Designing a minibinder against the chaperone NapD

The surface of NapD covered by this binder has two parts. One is a face of beta strands, where small hydrophobic side chains and a tyrosine lie between charged residues. The other is the glutamate-rich tail at the end of the chain. This NapD comes from a Candidatus Competibacteraceae bacterium, and the binder is a 65-residue protein with three helices.

Target sequence: MSQNVHIASLVVLTQPDSWRTIHDAILALPGATVPASDPVGKLVVVLETETESDILSMTTQITAMKGVLTANLVYHQIEDAATLEEEL

Starting binder: SDELMELLIILIYLARKGRLSLKTMEEERERLKTLVENSEHKEEYQKALKEFEEAYFKRVEKENN

Predicted complex (target, then binder):
Amino acid sequence: MSQNVHIASLVVLTQPDSWRTIHDAILALPGATVPASDPVGKLVVVLETETESDILSMTTQITAMKGVLTANLVYHQIEDAATLEEEL
Amino acid sequence: SDELMELLIILIYLARKGRLSLKTMEEERERLKTLVENSEHKEEYQKALKEFEEAYFKRVEKENN
């Protein structure tokens, strides 16, 4: 039986001196990836979760990280897992 | 802040990773075309839109065969 997948993207602004630490901490979160980062303190984060509440919870966790200035949701989509391609 | 470029980066990434359904990619392509047409700095955005469309048309080709 197919499951829904919640796909969300955040733009995370950080203190420049903290960006790498925050990058690594975000990657430790389940379902999180960082397809783009800029040492000035700007990270593009993708969250792939089972529920919308997981997105809210993970966004709150990211916002609470030391050196994070903001974490703004910029994209959200719900997909049926059966309609997606396998990760390459 | 360049919100349109951030959206383009995100959608290109998701499309290339196969994390958007074909239906979603069709809908996002139409939305992106409108946003790019209405932007003041079209050349940079049109280049990024072509990258998204490349991923989209490759997916269309796979689905049709």

Every statement about binding here comes from a computed assessment of a modelled interface, so neither structures nor outcomes are measurements.

At the start, the binder's first helix lies across the strands, the following loop and second helix meet the target around Gln77 and Glu79, and the third helix reaches the tail. Each mutant is built on the best design so far, called the template, and compared with it.

The first mutant combines L14I and A55I, and is predicted to associate with NapD more readily than the starting design. In the first helix, Ile14 keeps the leucine's contacts with the target's Ile7 and Tyr75 and adds Val46, so the branched side chain may fit this hydrophobic patch better. Ile55, in the third helix, only grazes the target's Leu88, and hydrogen bonds to the tail rearrange. Neither substitution can take the credit alone, and both enter the template.

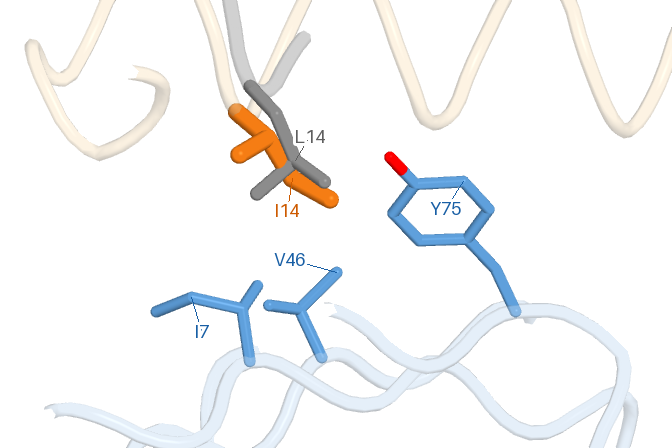
L14I beside the target's Ile7, Val46 and Tyr75, with the old side chain in gray, the new one in orange and target residues in blue. In every panel, a dashed line is a polar contact in that particular model; the text counts only contacts that most of the models share.

Pairing E6Q with Y13Q is a large predicted setback. Both sit in the first helix. Neutral Gln6 gives up the glutamate's salt bridge to the target's Lys42 and rests against its Val11. Gln13 still reaches the target's Pro35, but loses the tyrosine's hydrogen bond to Thr33 and its contact with Val46. Either loss could be responsible.

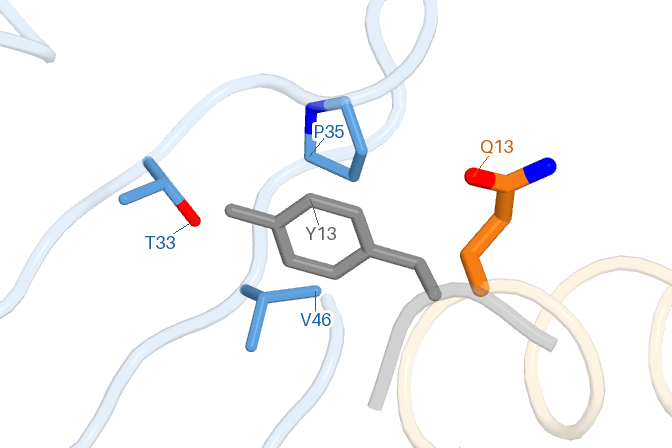
Y13Q with the target's Thr33, Pro35 and Val46.

L11F, also in the first helix, comes out as an affinity loss in the model. Phenylalanine lies against the target's Tyr75 just as leucine does, but the binder's Glu28 loses its hold on that tyrosine, hydrogen bond included. The larger ring may crowd a spot that these binder residues share.

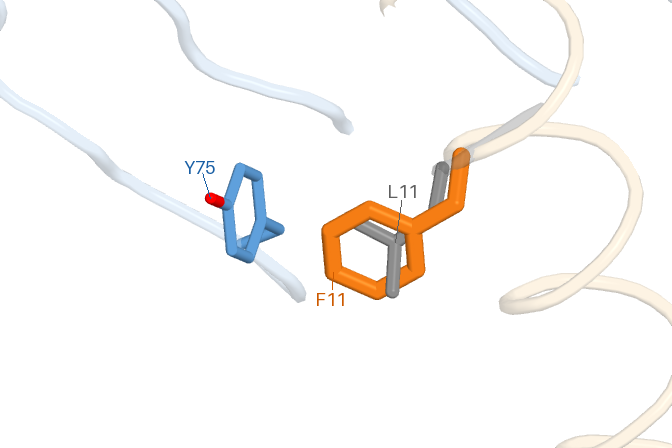
L11F with the target's Tyr75.

The K17A mutant is expected to associate less readily than the template. Lys17, at the end of the first helix, forms a salt bridge with Glu87 in the target's tail, while alanine makes no lasting contact. The backbone hydrogen bond from the binder's Arg16 to the target's Leu88 also goes, suggesting that the lysine helps hold the tail in place.

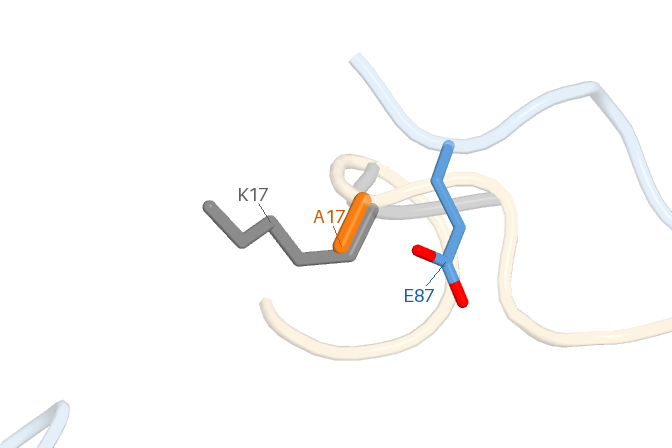
K17A with the target's Glu87.

E6K together with L11V amounts to a major setback in the prediction. Lys6 puts a positive charge near the target's Lys42, and the salt bridge there is lost, although the binder's Asp2 forms one in its place. The binder's new valine still touches the target's Tyr75, while its Arg16 and Lys17 let go of the tail. Charge repulsion is a plausible cause, but the smaller side chain at position 11 could contribute.

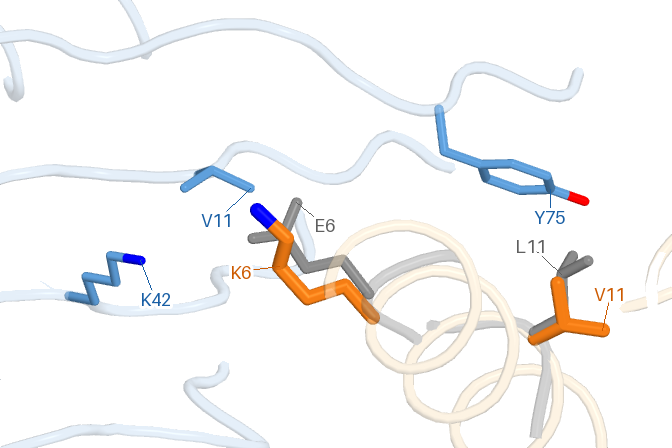
E6K and L11V with the target's Val11, Lys42 and Tyr75.

For Y13R, the model flags a large loss of affinity. Arginine touches the target's Pro35 and hydrogen bonds to its backbone, but abandons Thr33 and Val46. The binder's Lys17 also parts from the target's Glu87. A flexible, charged chain seems a poor replacement for a flat ring on this largely nonpolar patch.

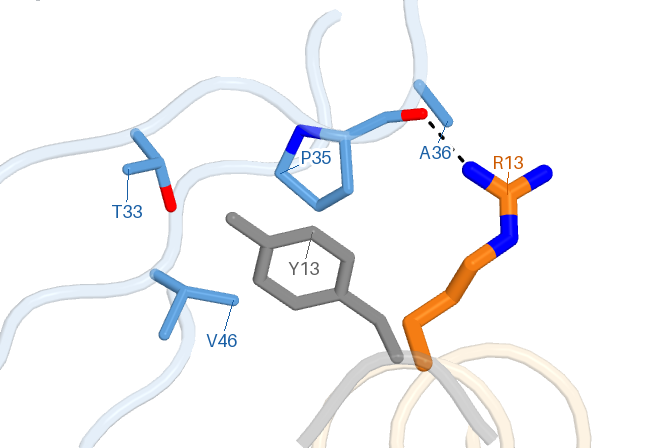
Y13R with the target's Thr33, Pro35, Ala36 and Val46.

With E6D, the binder is predicted to associate more readily. Aspartate keeps the salt bridge to the target's Lys42, though it lacks the glutamate's additional packing against that residue. A shorter acid has less freedom to lose on pairing, which may help, but the contacts alone do not explain the gain. Asp6 joins the template.

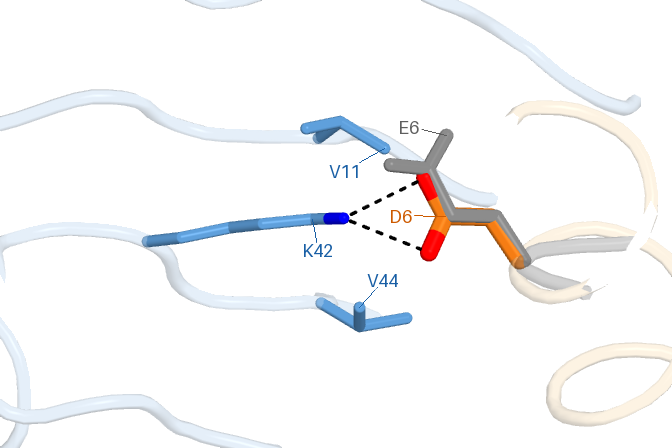
E6D with the target's Val11, Lys42 and Val44.

Y13H is a roughly neutral change by the computed comparison. Like tyrosine, histidine hydrogen bonds to the target's Thr33 and covers Pro35 and Val46. The binder's Ile9 gains contact with the target's Pro35 and Ala36, while its Lys17 loses Glu87 in the tail. A smaller aromatic ring appears sufficient here, and the template keeps Tyr13.

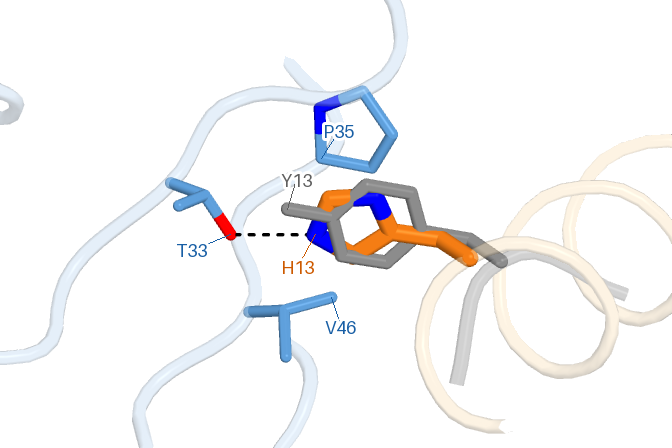
Y13H with the target's Thr33, Pro35 and Val46.

E28W, in the second helix, brings a steep drop in predicted affinity. Tryptophan both touches and hydrogen bonds to the target's Tyr75, as glutamate does, and the binder's Arg19 loses some contact with the target's Glu48. So little changes that the contacts do not account for the size of the drop. The added bulk or the missing charge may matter.

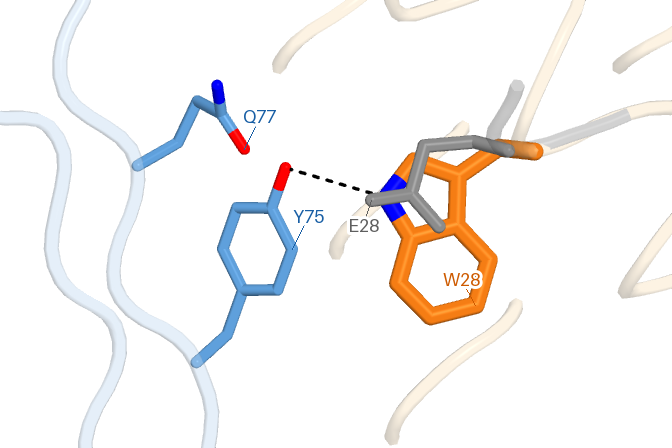
E28W with the target's Tyr75 and Gln77.

The mutant carrying Y13F and E26K is expected to associate about as readily as the template, which stays unchanged. Phe13 cannot hydrogen bond to the target's Thr33, yet its ring still covers that residue, Pro35 and Val46. Position 26, in the binder's second helix, has no lasting contact with NapD before or after. Unless the lysine compensates indirectly, the ring at position 13 matters more than its hydroxyl.

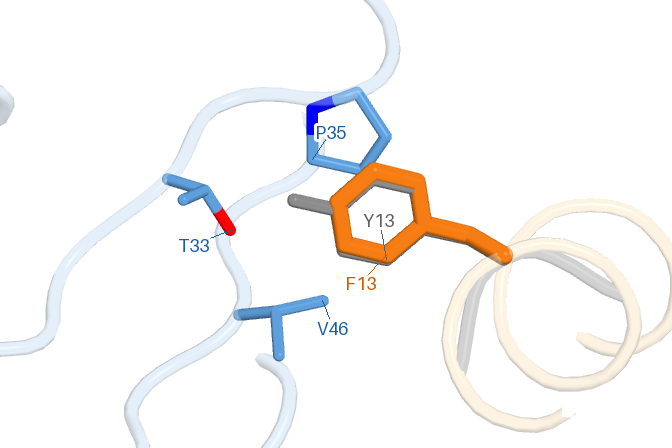
Y13F with the target's Thr33, Pro35 and Val46.

Combining I9Q and S21I is a predicted setback. In the first helix, Ile9 only brushes the target's Ala36, and glutamine makes no stable contact. In the loop, Ile21 keeps the backbone hydrogen bond to the target's Glu79 and leans on Thr83, but cannot supply the serine's side-chain bond to Glu79. That missing bond may be the cost, though the two substitutions cannot be separated.

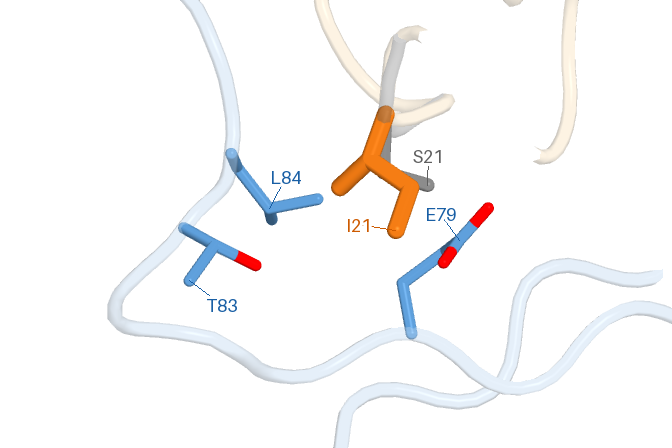
S21I with the target's Glu79, Thr83 and Leu84.

D6E with E28Q registers as a loss of computed affinity. Glu6 keeps the salt bridge to the target's Lys42 and touches its Val11, but this reverses a substitution the model favored on its own. Gln28 loses the hydrogen bond to the target's Tyr75 and hardly reaches the ring. An amide may be a weaker partner for that hydroxyl than a carboxylate, although the reversal could explain the result by itself.

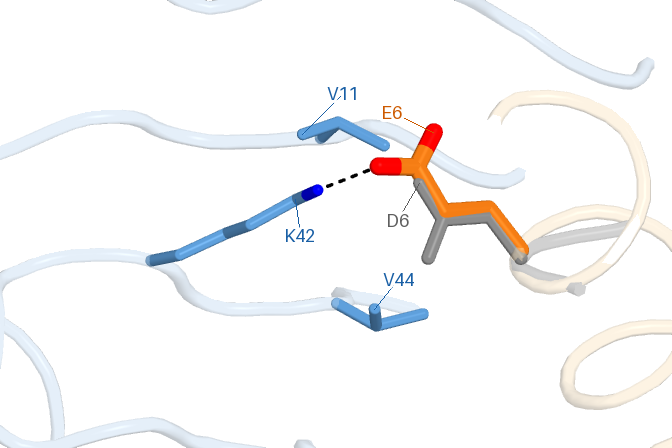
D6E with the target's Val11, Lys42 and Val44.

The L20Y mutant is predicted to associate far less readily. Leu20, in the loop, sits lightly among the target's Tyr75, Gln77, Glu79 and Leu84. Tyrosine presses against Tyr75 and Gln77 and hydrogen bonds to the former, but the binder's Arg16 and Arg59 lose their hydrogen bonds to the tail's backbone. The larger residue may buy its local contacts by displacing the tail.

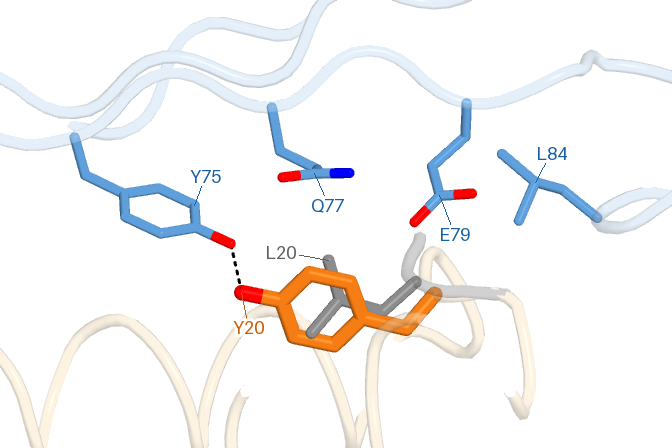
L20Y with the target's Tyr75, Gln77, Glu79 and Leu84.

S1T is a setback in the model. Neither serine nor threonine at the binder's N-terminus makes a lasting contact with NapD, and nothing shifts elsewhere, so the contacts offer no explanation.

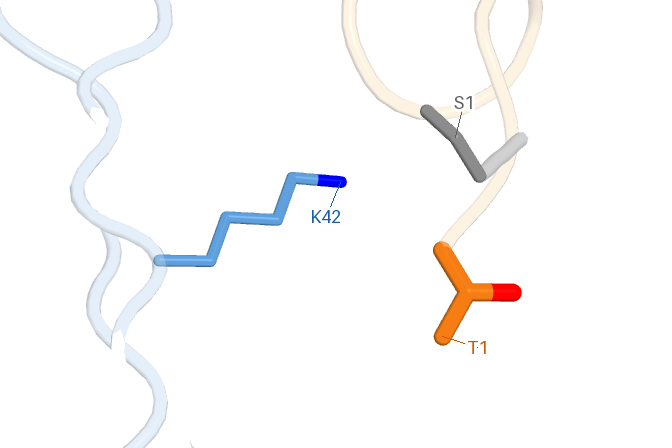
S1T with the target's Lys42, the old binder laid onto the new pose.

Y13K plus R59K is flagged for lower predicted affinity. Lys13 keeps only the target's Pro35, losing Thr33 and Val46 like the other replacements without a ring. In the third helix, Arg59 engages the target's Glu85, Leu88 and the backbone of Glu86, whereas Lys59 pairs with Glu87, which the binder's Lys17 gives up. Both the strand face and the tail are disturbed, so the blame is uncertain.

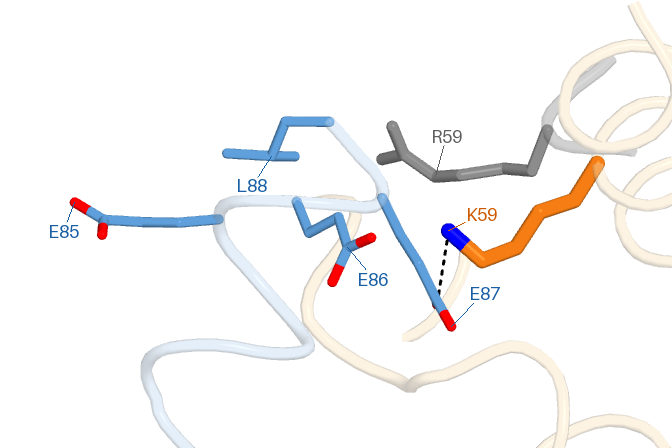
R59K with the target's Glu85, Glu86, Glu87 and Leu88.

With I10T, the binder is expected to associate more readily than the template. In the middle of the first helix, Ile10 touches the target's Ser9, Val44 and Tyr75. Threonine gives up Val44, keeps the others and adds a hydrogen bond to Ser9. Nearby, the binder's Asp6 and Leu7 settle against the target's Val11 and Tyr75, respectively, though its Arg59 loses the salt bridge to Glu85 in the tail. A small polar side chain may satisfy the serine while letting the helix sit closer. Thr10 is carried forward.

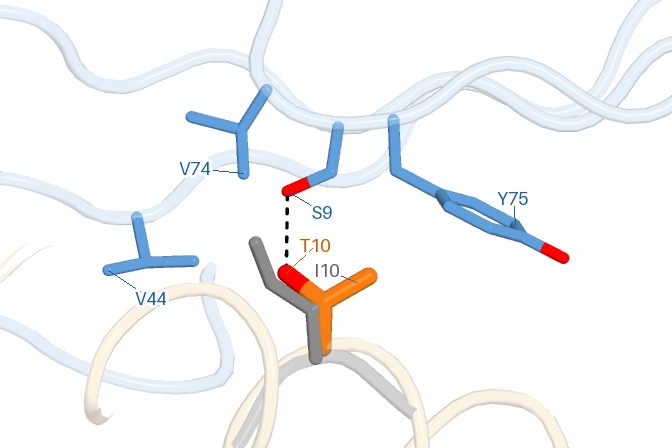
I10T with the target's Ser9, Val44, Val74 and Tyr75.

G18L is a severe predicted setback. Gly18 opens the binder's loop and forms a backbone hydrogen bond with the target's Glu85. Leucine loses it and only skims the target's Leu84, while the binder's Arg16 and Arg19 shed contacts on either side. Glycine can adopt backbone angles that are costly for other residues, and this turn probably relies on that.

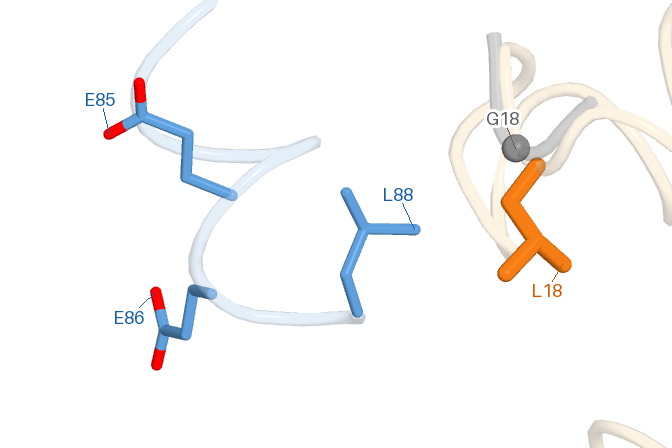
G18L with the target's Glu85, Glu86 and Leu88.

For D6P with K17L, the model points to an affinity loss. Pro6 stays against the target's Val11 but cannot pair with Lys42, and proline may also strain the helix. Leu17 scarcely meets the tail and loses the salt bridge to the target's Glu87. A charge pair disappears at each end of the helix, and either could matter.

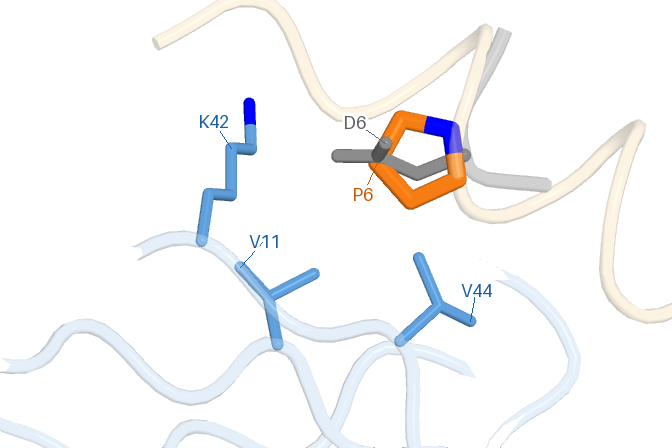
D6P with the target's Val11, Lys42 and Val44.

The mutant with T10Q and S21N is predicted to associate less readily. Gln10 preserves the threonine's contacts, including the hydrogen bond to the target's Ser9, and Asn21 keeps the serine's bonds to the target's Glu79 while adding one to Thr83. However, the binder's Leu7 leaves the target's Tyr75, and its Arg19 leaves Leu84. The longer side chains may hold the surfaces apart despite the extra hydrogen bond, though neither is tested alone.

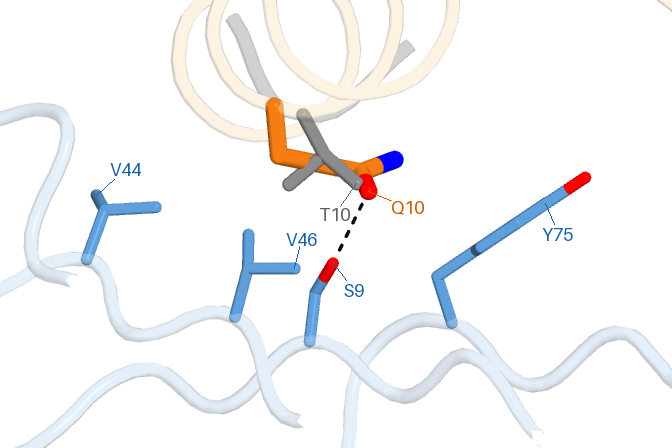
T10Q with the target's Ser9, Val44, Val46 and Tyr75.

The best design overall carries E6D, I10T, L14I and A55I. It is predicted to bind far better than the starting design, and its modelled interface is a confident one.

Final binder: SDELMDLLITLIYIARKGRLSLKTMEEERERLKTLVENSEHKEEYQKALKEFEEIYFKRVEKENN

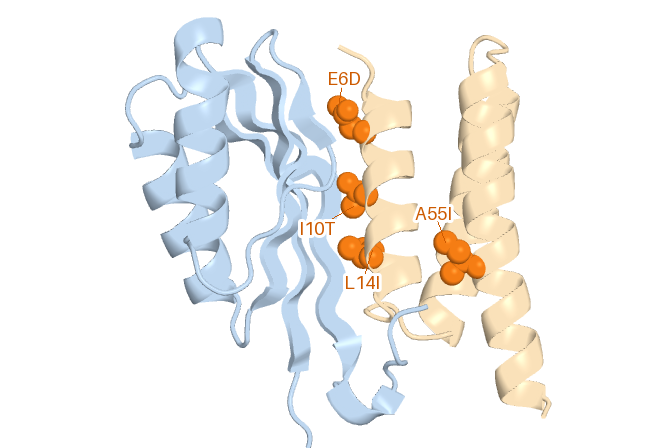
The whole final complex, with the target in pale blue, the binder in pale orange and the side chains that differ from the start as orange spheres.

On NapD's strand face, the predictions favor compact, well-matched side chains along the binder's first helix. Position 6 does best with a short acid facing the target's Lys42, and position 10 with threonine bonding to its Ser9. Position 13 suits an aromatic ring over the target's Pro35 and Val46, with tyrosine, histidine and phenylalanine faring about equally. Around the target's Tyr75, the favored arrangement is the binder's Leu7, Leu11 and Ile14, with Glu28 as a hydrogen-bond partner, although Ile14 is only ever introduced alongside Ile55.

Toward the acidic tail, the predictions favor positive charge and close backbone contact. The binder's Lys17 pairs with the target's Glu87, and its Gly18 bonds to the backbone of Glu85. The best design also keeps Arg19 against the target's Glu48, Ser21 against its Glu79 and Arg59 along the tail, though none of these is tested alone. The models argue against bulkier residues at binder positions 11, 20 and 28, a long flexible chain at 13, and leucine in place of the loop glycine. They also disfavor most changes that loosen the tail, even when the new side chain makes contacts of its own.